Scientist: What surface does this nanobody cover on its target, a putative gamma-glutamylcyclotransferase from leotiomyceta?

The target sequence is: MSVSSSSLSPPPPPPPPPPEDLQSKISPFVLKMRSAPPQTGLYFFYGTLMDPKILADILDLDHEPKLRPAKVVGYACKLWGQYPAMVDGPQDATVEGAVYNVQTVKDGEKLAAYETNHYQTKACLIEYMDSQEPVDDLGHTFMFVGDSRDLTEGTFNLQTWLERMGRQKNTKH

The starting binder is: QLQLVESGGGLVQAGGSMRLSCAASRNDDIVRVGWHRQAPGKQRELVAKINGGLPKYADSVKGRFTISRDNTKNTVYLQMNSLKVEDTAVYYCAAVVLSELRSYWGQGTQVTVSS

Predicted complex (target, then binder):
Amino acid sequence: MSVSSSSLSPPPPPPPPPPEDLQSKISPFVLKMRSAPPQTGLYFFYGTLMDPKILADILDLDHEPKLRPAKVVGYACKLWGQYPAMVDGPQDATVEGAVYNVQTVKDGEKLAAYETNHYQTKACLIEYMDSQEPVDDLGHTFMFVGDSRDLTEGTFNLQTWLERMGRQKNTKH
Amino acid sequence: QLQLVESGGGLVQAGGSMRLSCAASRNDDIVRVGWHRQAPGKQRELVAKINGGLPKYADSVKGRFTISRDNTKNTVYLQMNSLKVEDTAVYYCAAVVLSELRSYWGQGTQVTVSS
């Protein structure tokens, strides 16, 4: 959905992630961007997946997972509607977030489906912020690959987003 | 495929200065460079690193050591000032290559600080 398609006030939030029948909704663009299978290992989250309850629901866990606070360097975070959109940034720019260790390829697939065709998994260097070893490590994150014209400047705040969305019961972006 | 070669180590008196160099065989896609050290009988520890142009130092060396990177020479430097006997160690250069999802290490250079 384009932000500027009608010249109206700011567009509504992006559509929710696709349901379980992903093949019928996956565009040729998404298939091209997802040529490799989702990987296991460390994932850096900077948006709604930082919430342990949302993450548990998406991964179908029976407990709230623990995440480590972290940052990535060389990236900037913009807004895509109500959601954060990480893009390449100045060399010394940082984005703060949290890290979760994805144990199975199937869990990686669940995360990719939640992020939809506007985000793509990319490798990143994670710097932990909790003063525990290891101090950094290699992992993955979700980079925005949608239409850059839909992005606006601003700051994403998870707590504010959770409060705004609590009435709708939908926590996806 | 990436080779790292340290140089500049040796013997120095306490209070003195020394500059270590680390020549890299390539410079593309190196997202993090750093120096580690291992003193006799101790675990290897991070001394200094640069990630995205942002330097970070171990507390024990802040204000005395400076890490820098010269991309035109594919070289990383560690300027060590006000050296102490406890800085005696083998110093290792390390680099992280993002496209390969791995770290590379040099063979190390000895630094000995005499009192």

Colleague: It covers several strands and an adjoining loop, where the target's hydrophobic Val73, Ala123, Leu125 and Leu138 lie among acidic Asp92, Glu127 and Asp136. All structures and outcomes here are a model's predictions, plausible but unmeasured. Numbering is sequential along each chain, without an antibody scheme.

Scientist: I'm thinking about valine 96 to asparagine in the binder's CDR3. Worth it?

Colleague: Probably not; binding is predicted to fall. Val96 rests against the target's Leu138, and with asparagine the binder has no reliable placement. A polar amide probably suits that greasy neighbor poorly.

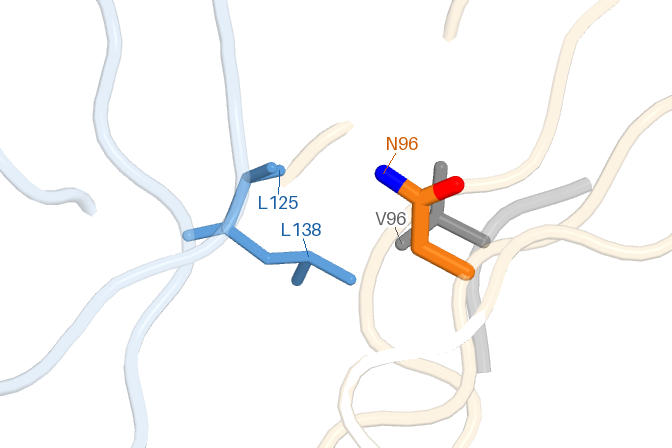
Valine 96 to asparagine near target Leu125 and Leu138, with the old side chain gray, the new one orange and target residues blue. Throughout, dashed lines are the polar contacts of just the one model drawn; some don't hold up in repeat predictions, and the text doesn't count them.

Scientist: Is binding impaired by leucine 101 to phenylalanine, also in CDR3?

Colleague: Not at all; it's predicted to be greatly enhanced. Leucine meets the target's Ala123 and Leu138, while phenylalanine also reaches Gly139 and His140. The broad ring seems to cover this patch more fully, and it carries forward.

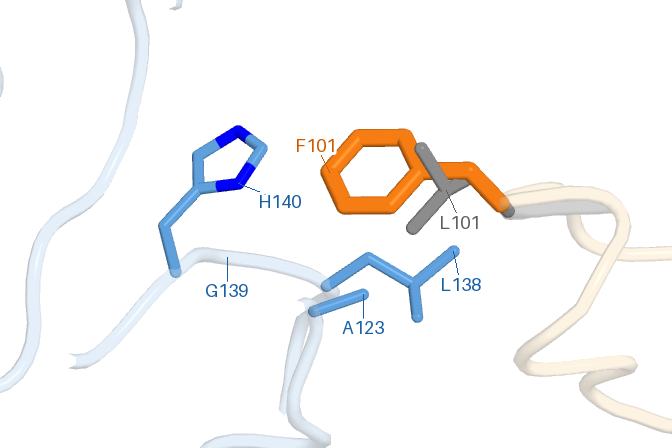
Leucine 101 to phenylalanine, with target Ala123, Leu138, Gly139 and His140.

Scientist: Would ordering leucine 54 to tyrosine with valine 96 to tyrosine give me a better binder?

Colleague: No, a much worse one is predicted. Leu54 in CDR2 touches the target's Asp92, and Val96 its Leu138, but the variant finds no convincing fit. Either ring might crowd the interface.

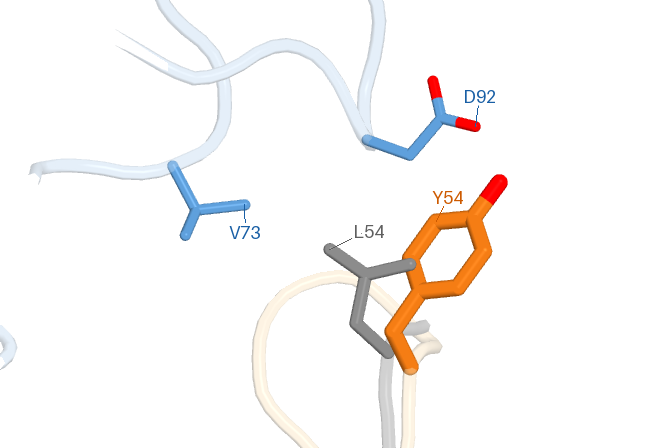
Leucine 54 to tyrosine, overlaid on the earlier pose, with target Val73 and Asp92.

Scientist: Does asparagine 51 to histidine with proline 55 to isoleucine, both in CDR2, do anything to binding?

Colleague: Yes, it strengthens predicted binding. Histidine keeps asparagine's hydrogen bond to the target's Glu127 and its contact with Val73, while other packing shifts from Glu127 to Leu125. Neither residue at binder position 55 steadily touches the target, but nearby Gly53 gains a backbone-to-backbone hydrogen bond with the target's Gln91. The loop may settle differently, though neither substitution can be credited alone. Both are kept.

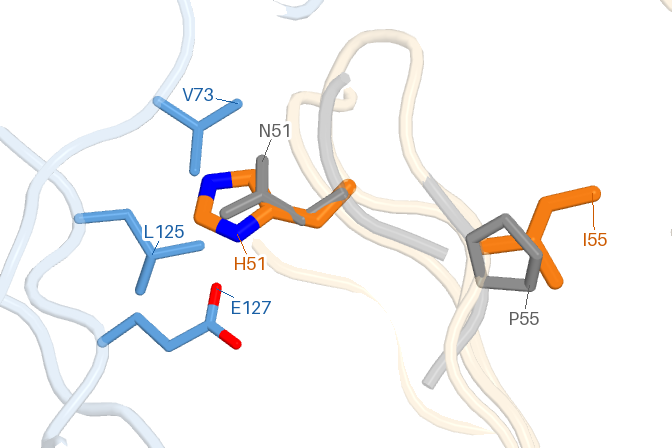
Asparagine 51 to histidine and proline 55 to isoleucine, with target Val73, Leu125 and Glu127.

Scientist: Does a variant with glycine 53 to arginine, valine 96 to proline and arginine 102 to glutamine bind more tightly than the best design so far?

Colleague: No; modelled binding is far weaker. Beforehand, Gly53 bonds to the target's Gln91, while Val96 meets its Leu138 and CDR3's Arg102 grazes it. Afterward, the binder's placement is uncertain. Proline might distort the backbone, but the effects can't be separated.

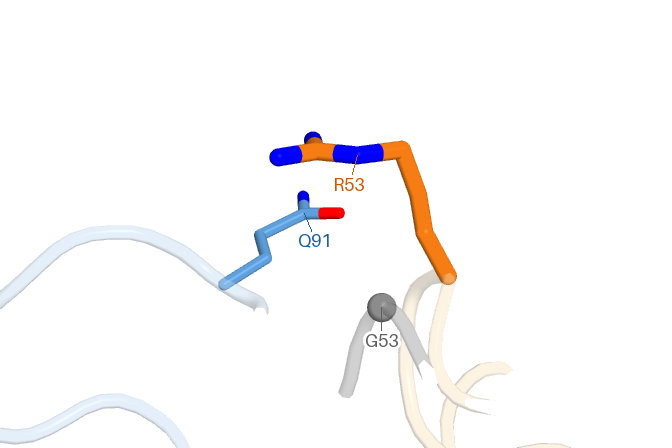
Glycine 53 to arginine, overlaid on the earlier pose, with target Gln91.

Scientist: Does phenylalanine 101 to asparagine weaken binding?

Colleague: Yes, severely, in the prediction. The ring covers the target's Ala123 and Leu138 through His140, and without it no dependable arrangement emerges. A small amide presumably cannot replace that nonpolar surface.

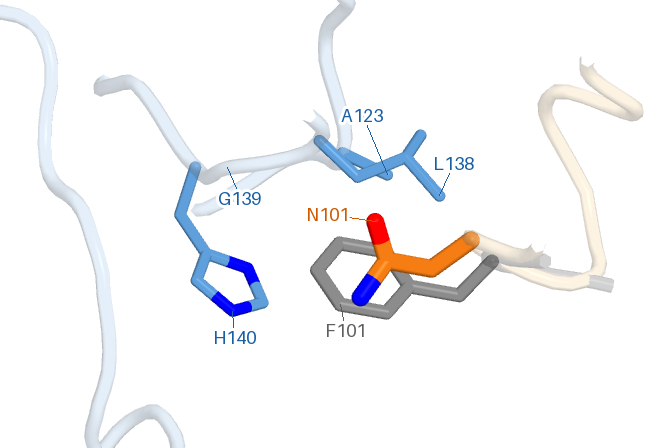
Phenylalanine 101 to asparagine, overlaid on the earlier pose, with target Ala123, Leu138, Gly139 and His140.

Scientist: How about lysine 49 to asparagine with leucine 54 to phenylalanine, in CDR2? Worth it?

Colleague: Probably not; a drop in binding is expected. Lys49 forms salt bridges with the target's Glu127 and Asp136, whereas asparagine makes no lasting contact. Phe54 adds the target's Thr94 to leucine's contacts with Val73 and Asp92. Losing the charge pairing may outweigh that packing, but neither substitution is isolated.

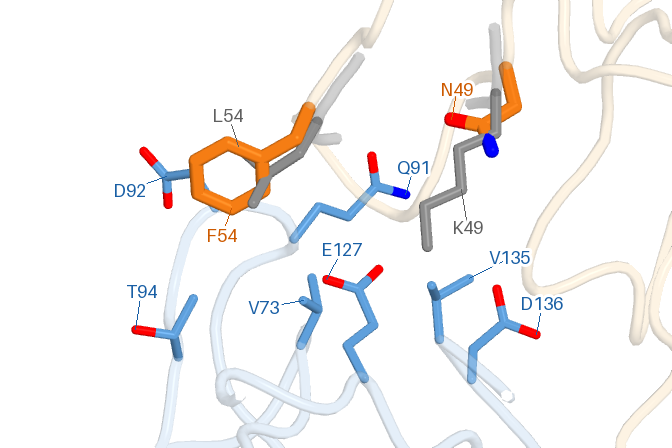
Leucine 54 to phenylalanine and lysine 49 to asparagine, with target Val73, Asp92, Thr94, Glu127 and Asp136.

Scientist: Is binding impaired by returning phenylalanine 101 to leucine?

Colleague: Yes, a large loss is predicted. Leucine holds the target's Ala123 and Leu138 but gives up Gly139 and His140, suggesting that hydrophobicity is no substitute for the ring's reach.

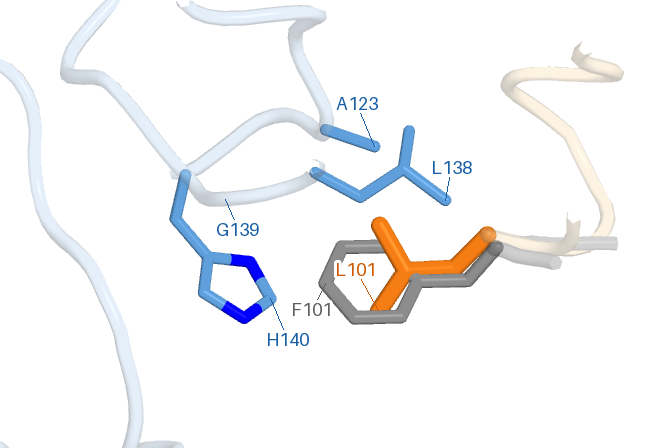
Phenylalanine 101 to leucine, with target Ala123, Leu138, Gly139 and His140.

Scientist: Would glycine 53 to serine give me a better binder than I have now?

Colleague: No, a roughly equivalent one is expected. Serine loses the backbone bond to the target's Gln91 and only brushes it and Asp92. Elsewhere, binder Leu46 gains a backbone hydrogen bond to target Glu133, while binder Val31 leaves target Leu125. These shifts may cancel out. Glycine stays.

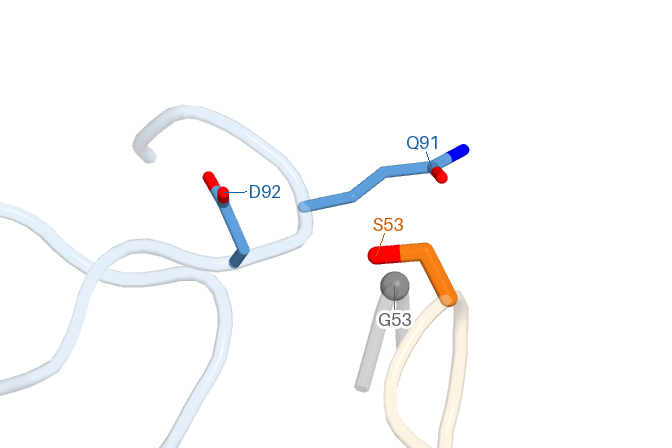
Glycine 53 to serine, with target Gln91 and Asp92.

Scientist: Do lysine 49 to histidine, histidine 51 to asparagine and glycine 52 to arginine together do anything to binding?

Colleague: Yes, they're predicted to strengthen it. Where glycine merely skims the target's Gln91, Arg52 lies against Val73 and Gln91 and hydrogen-bonds to Tyr75 and the Val73 backbone. Asn51 keeps the bond to target Glu127, while His49 gives up lysine's salt bridges. Arginine's length and hydrogen-bond donors plausibly help, but the gain belongs to the whole set, which carries forward.

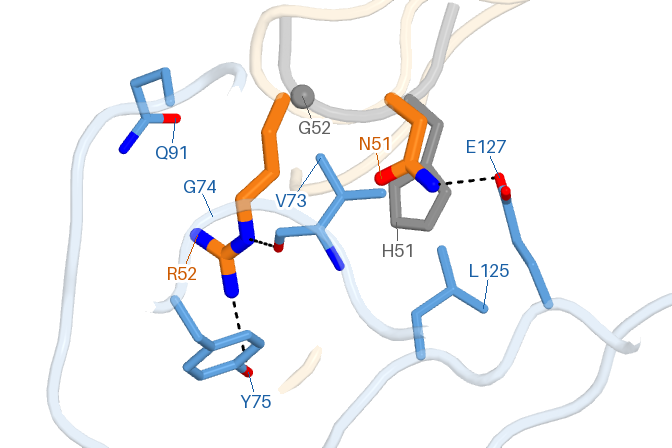
Histidine 51 to asparagine and glycine 52 to arginine, with target Val73, Tyr75, Gln91, Leu125 and Glu127.

Scientist: With arginine 32 to phenylalanine in CDR1, does the binder hold more tightly than the best design so far?

Colleague: No; computed binding is weaker. Phenylalanine stays against the target's Leu125 but loses the salt bridge to Asp136, although binder Lys56 gains one with target Glu127. A nonpolar ring may sit poorly near that aspartate.

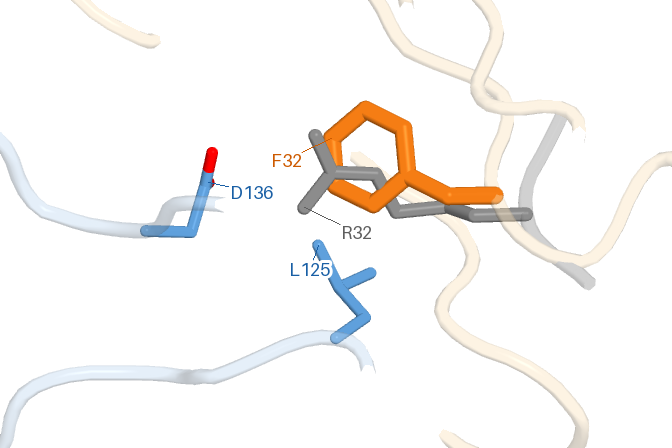
Arginine 32 to phenylalanine, with target Leu125 and Asp136.

Scientist: Does arginine 52 to lysine weaken binding?

Colleague: No, predicted binding looks unaffected. Lysine, also long and positive, keeps the packing against the target's Val73 and Gln91 and the bond to the Val73 backbone. The lost bond to target Tyr75 therefore seems dispensable. Arginine stays.

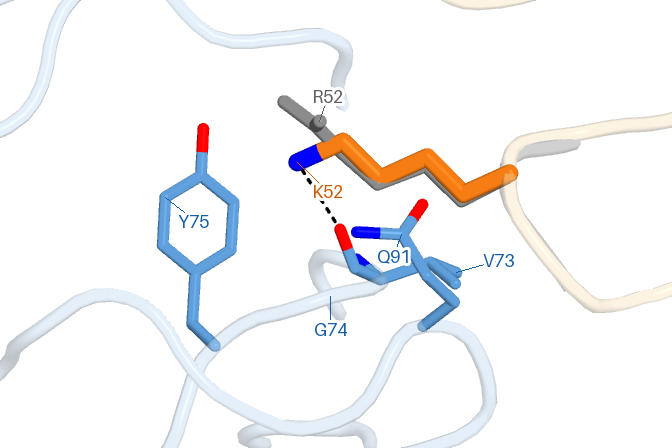
Arginine 52 to lysine, with target Val73, Gly74, Tyr75 and Gln91.

Scientist: Is arginine 52 to tyrosine worth making?

Colleague: Probably not; binding is predicted to fall sharply. Arginine's contacts with the target's Val73, Tyr75 and Gln91 give way to an uncertain fit for the whole binder. A rigid ring likely cannot follow the path of a flexible chain.

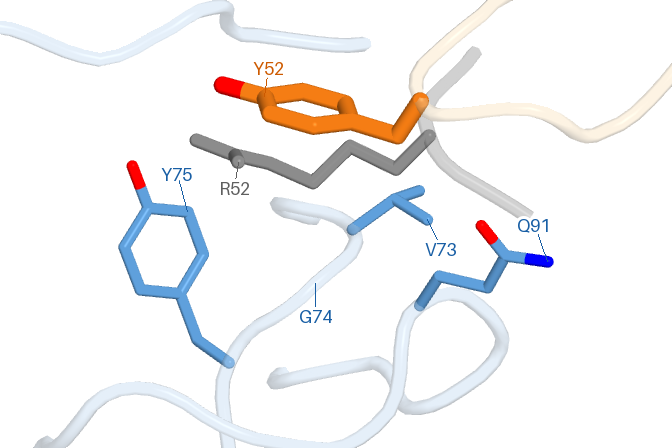
Arginine 52 to tyrosine, overlaid on the earlier pose, with target Val73, Gly74, Tyr75 and Gln91.

Scientist: Is binding impaired by phenylalanine 101 to threonine?

Colleague: Yes, it's predicted to suffer. Threonine only grazes the target's Ala123 and Leu138 and loses Gly139 and His140, apparently being too short to span the patch.

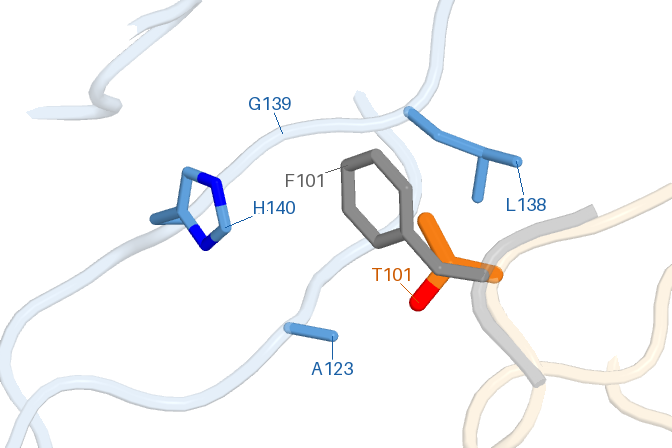
Phenylalanine 101 to threonine, with target Ala123, Leu138, Gly139 and His140.

Scientist: Would ordering arginine 52 to glycine, leucine 54 to isoleucine and phenylalanine 101 to glutamate get me a better binder?

Colleague: No, a far worse one is expected. Gly52 loses arginine's hydrogen bonds, Ile54 still meets the target's Val73 and Asp92, and Glu101 retains only its Ala123. Thinning both loops' contacts while bringing a charge to a nonpolar patch could explain it.

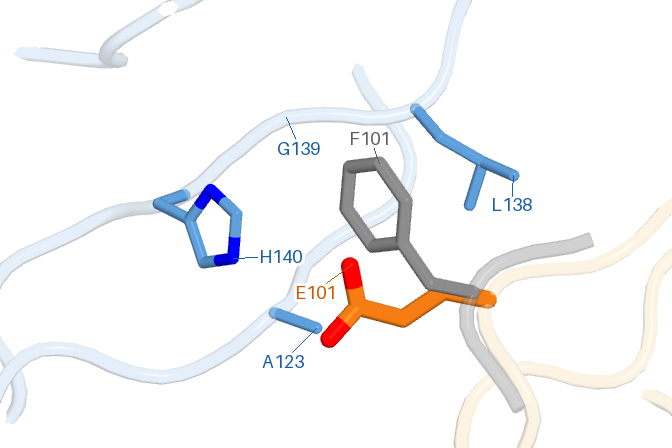
Phenylalanine 101 to glutamate, with target Ala123, Leu138, Gly139 and His140.

Scientist: Does combining asparagine 51 to histidine, phenylalanine 101 to glycine and arginine 102 to lysine affect binding at all?

Colleague: Yes, it greatly weakens modelled binding. His51 trades the target's Val73 and Glu127 for Leu125, and neighboring CDR2 contacts loosen too. Gly101 hardly reaches the target's Ala123 and Leu138, and Lys102 is as peripheral as arginine. The missing ring is a likely contributor, though it isn't isolated here.

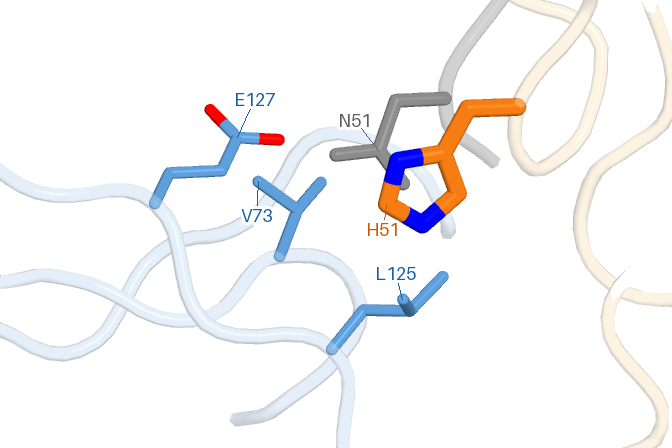
Asparagine 51 to histidine, with target Val73, Leu125 and Glu127.

Scientist: Does arginine 32 to serine weaken binding?

Colleague: No, computed binding is about the same, and arginine stays. Serine loses the salt bridge to the target's Asp136 and most contact with Leu125. Binder His49 and Val96 pick up those respective partners, perhaps compensating. So the missing bridge alone doesn't explain phenylalanine's result at this position.

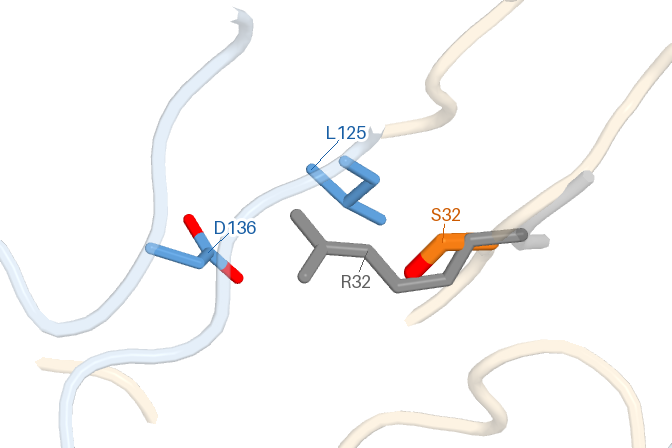
Arginine 32 to serine, with target Leu125 and Asp136.

Scientist: Which design is best overall?

Colleague: The one carrying lysine 49 to histidine, glycine 52 to arginine, proline 55 to isoleucine and leucine 101 to phenylalanine. It is predicted to bind far better than the start, with a confidently modelled interface.

Its sequence is: QLQLVESGGGLVQAGGSMRLSCAASRNDDIVRVGWHRQAPGKQRELVAHINRGLIKYADSVKGRFTISRDNTKNTVYLQMNSLKVEDTAVYYCAAVVLSEFRSYWGQGTQVTVSS

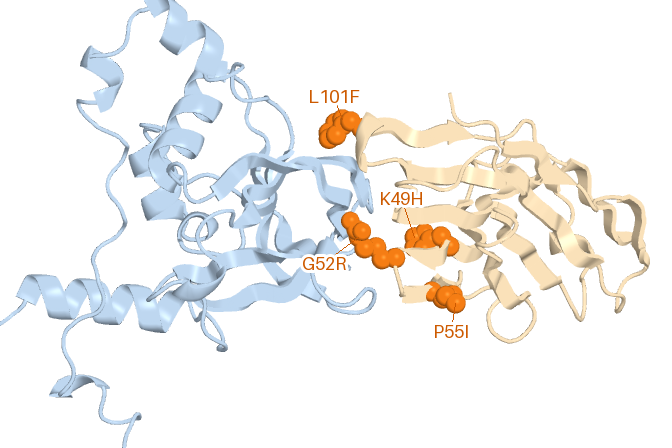
The whole final complex, with the target pale blue, the binder pale orange and side chains that differ from the start as orange spheres.

Scientist: So what does this target want from a binder?

Colleague: Most clearly, the predictions favor phenylalanine at binder position 101, spanning the target's Ala123 and Leu138 through His140. Alongside it, the binder's nonpolar Val96, Leu98 and Val31 cover the target's Leu138, Cys124 and Leu125.

In CDR2, they favor a long, flexible, positive side chain at 52, arginine or lysine, reaching the target's Val73 backbone. The best design also has a hydrogen-bonding residue at 51 for target Glu127 and leucine at 54 against target Val73. The separate value of binder His49 and Ile55 is unknown, and serine is tolerated at 32 or 53.

The predictions argue against smaller or polar residues at binder position 101, tyrosine at 52, phenylalanine at 32 and asparagine at 96. Tyrosine and proline at 96 are suspect too, though they appear only alongside other substitutions.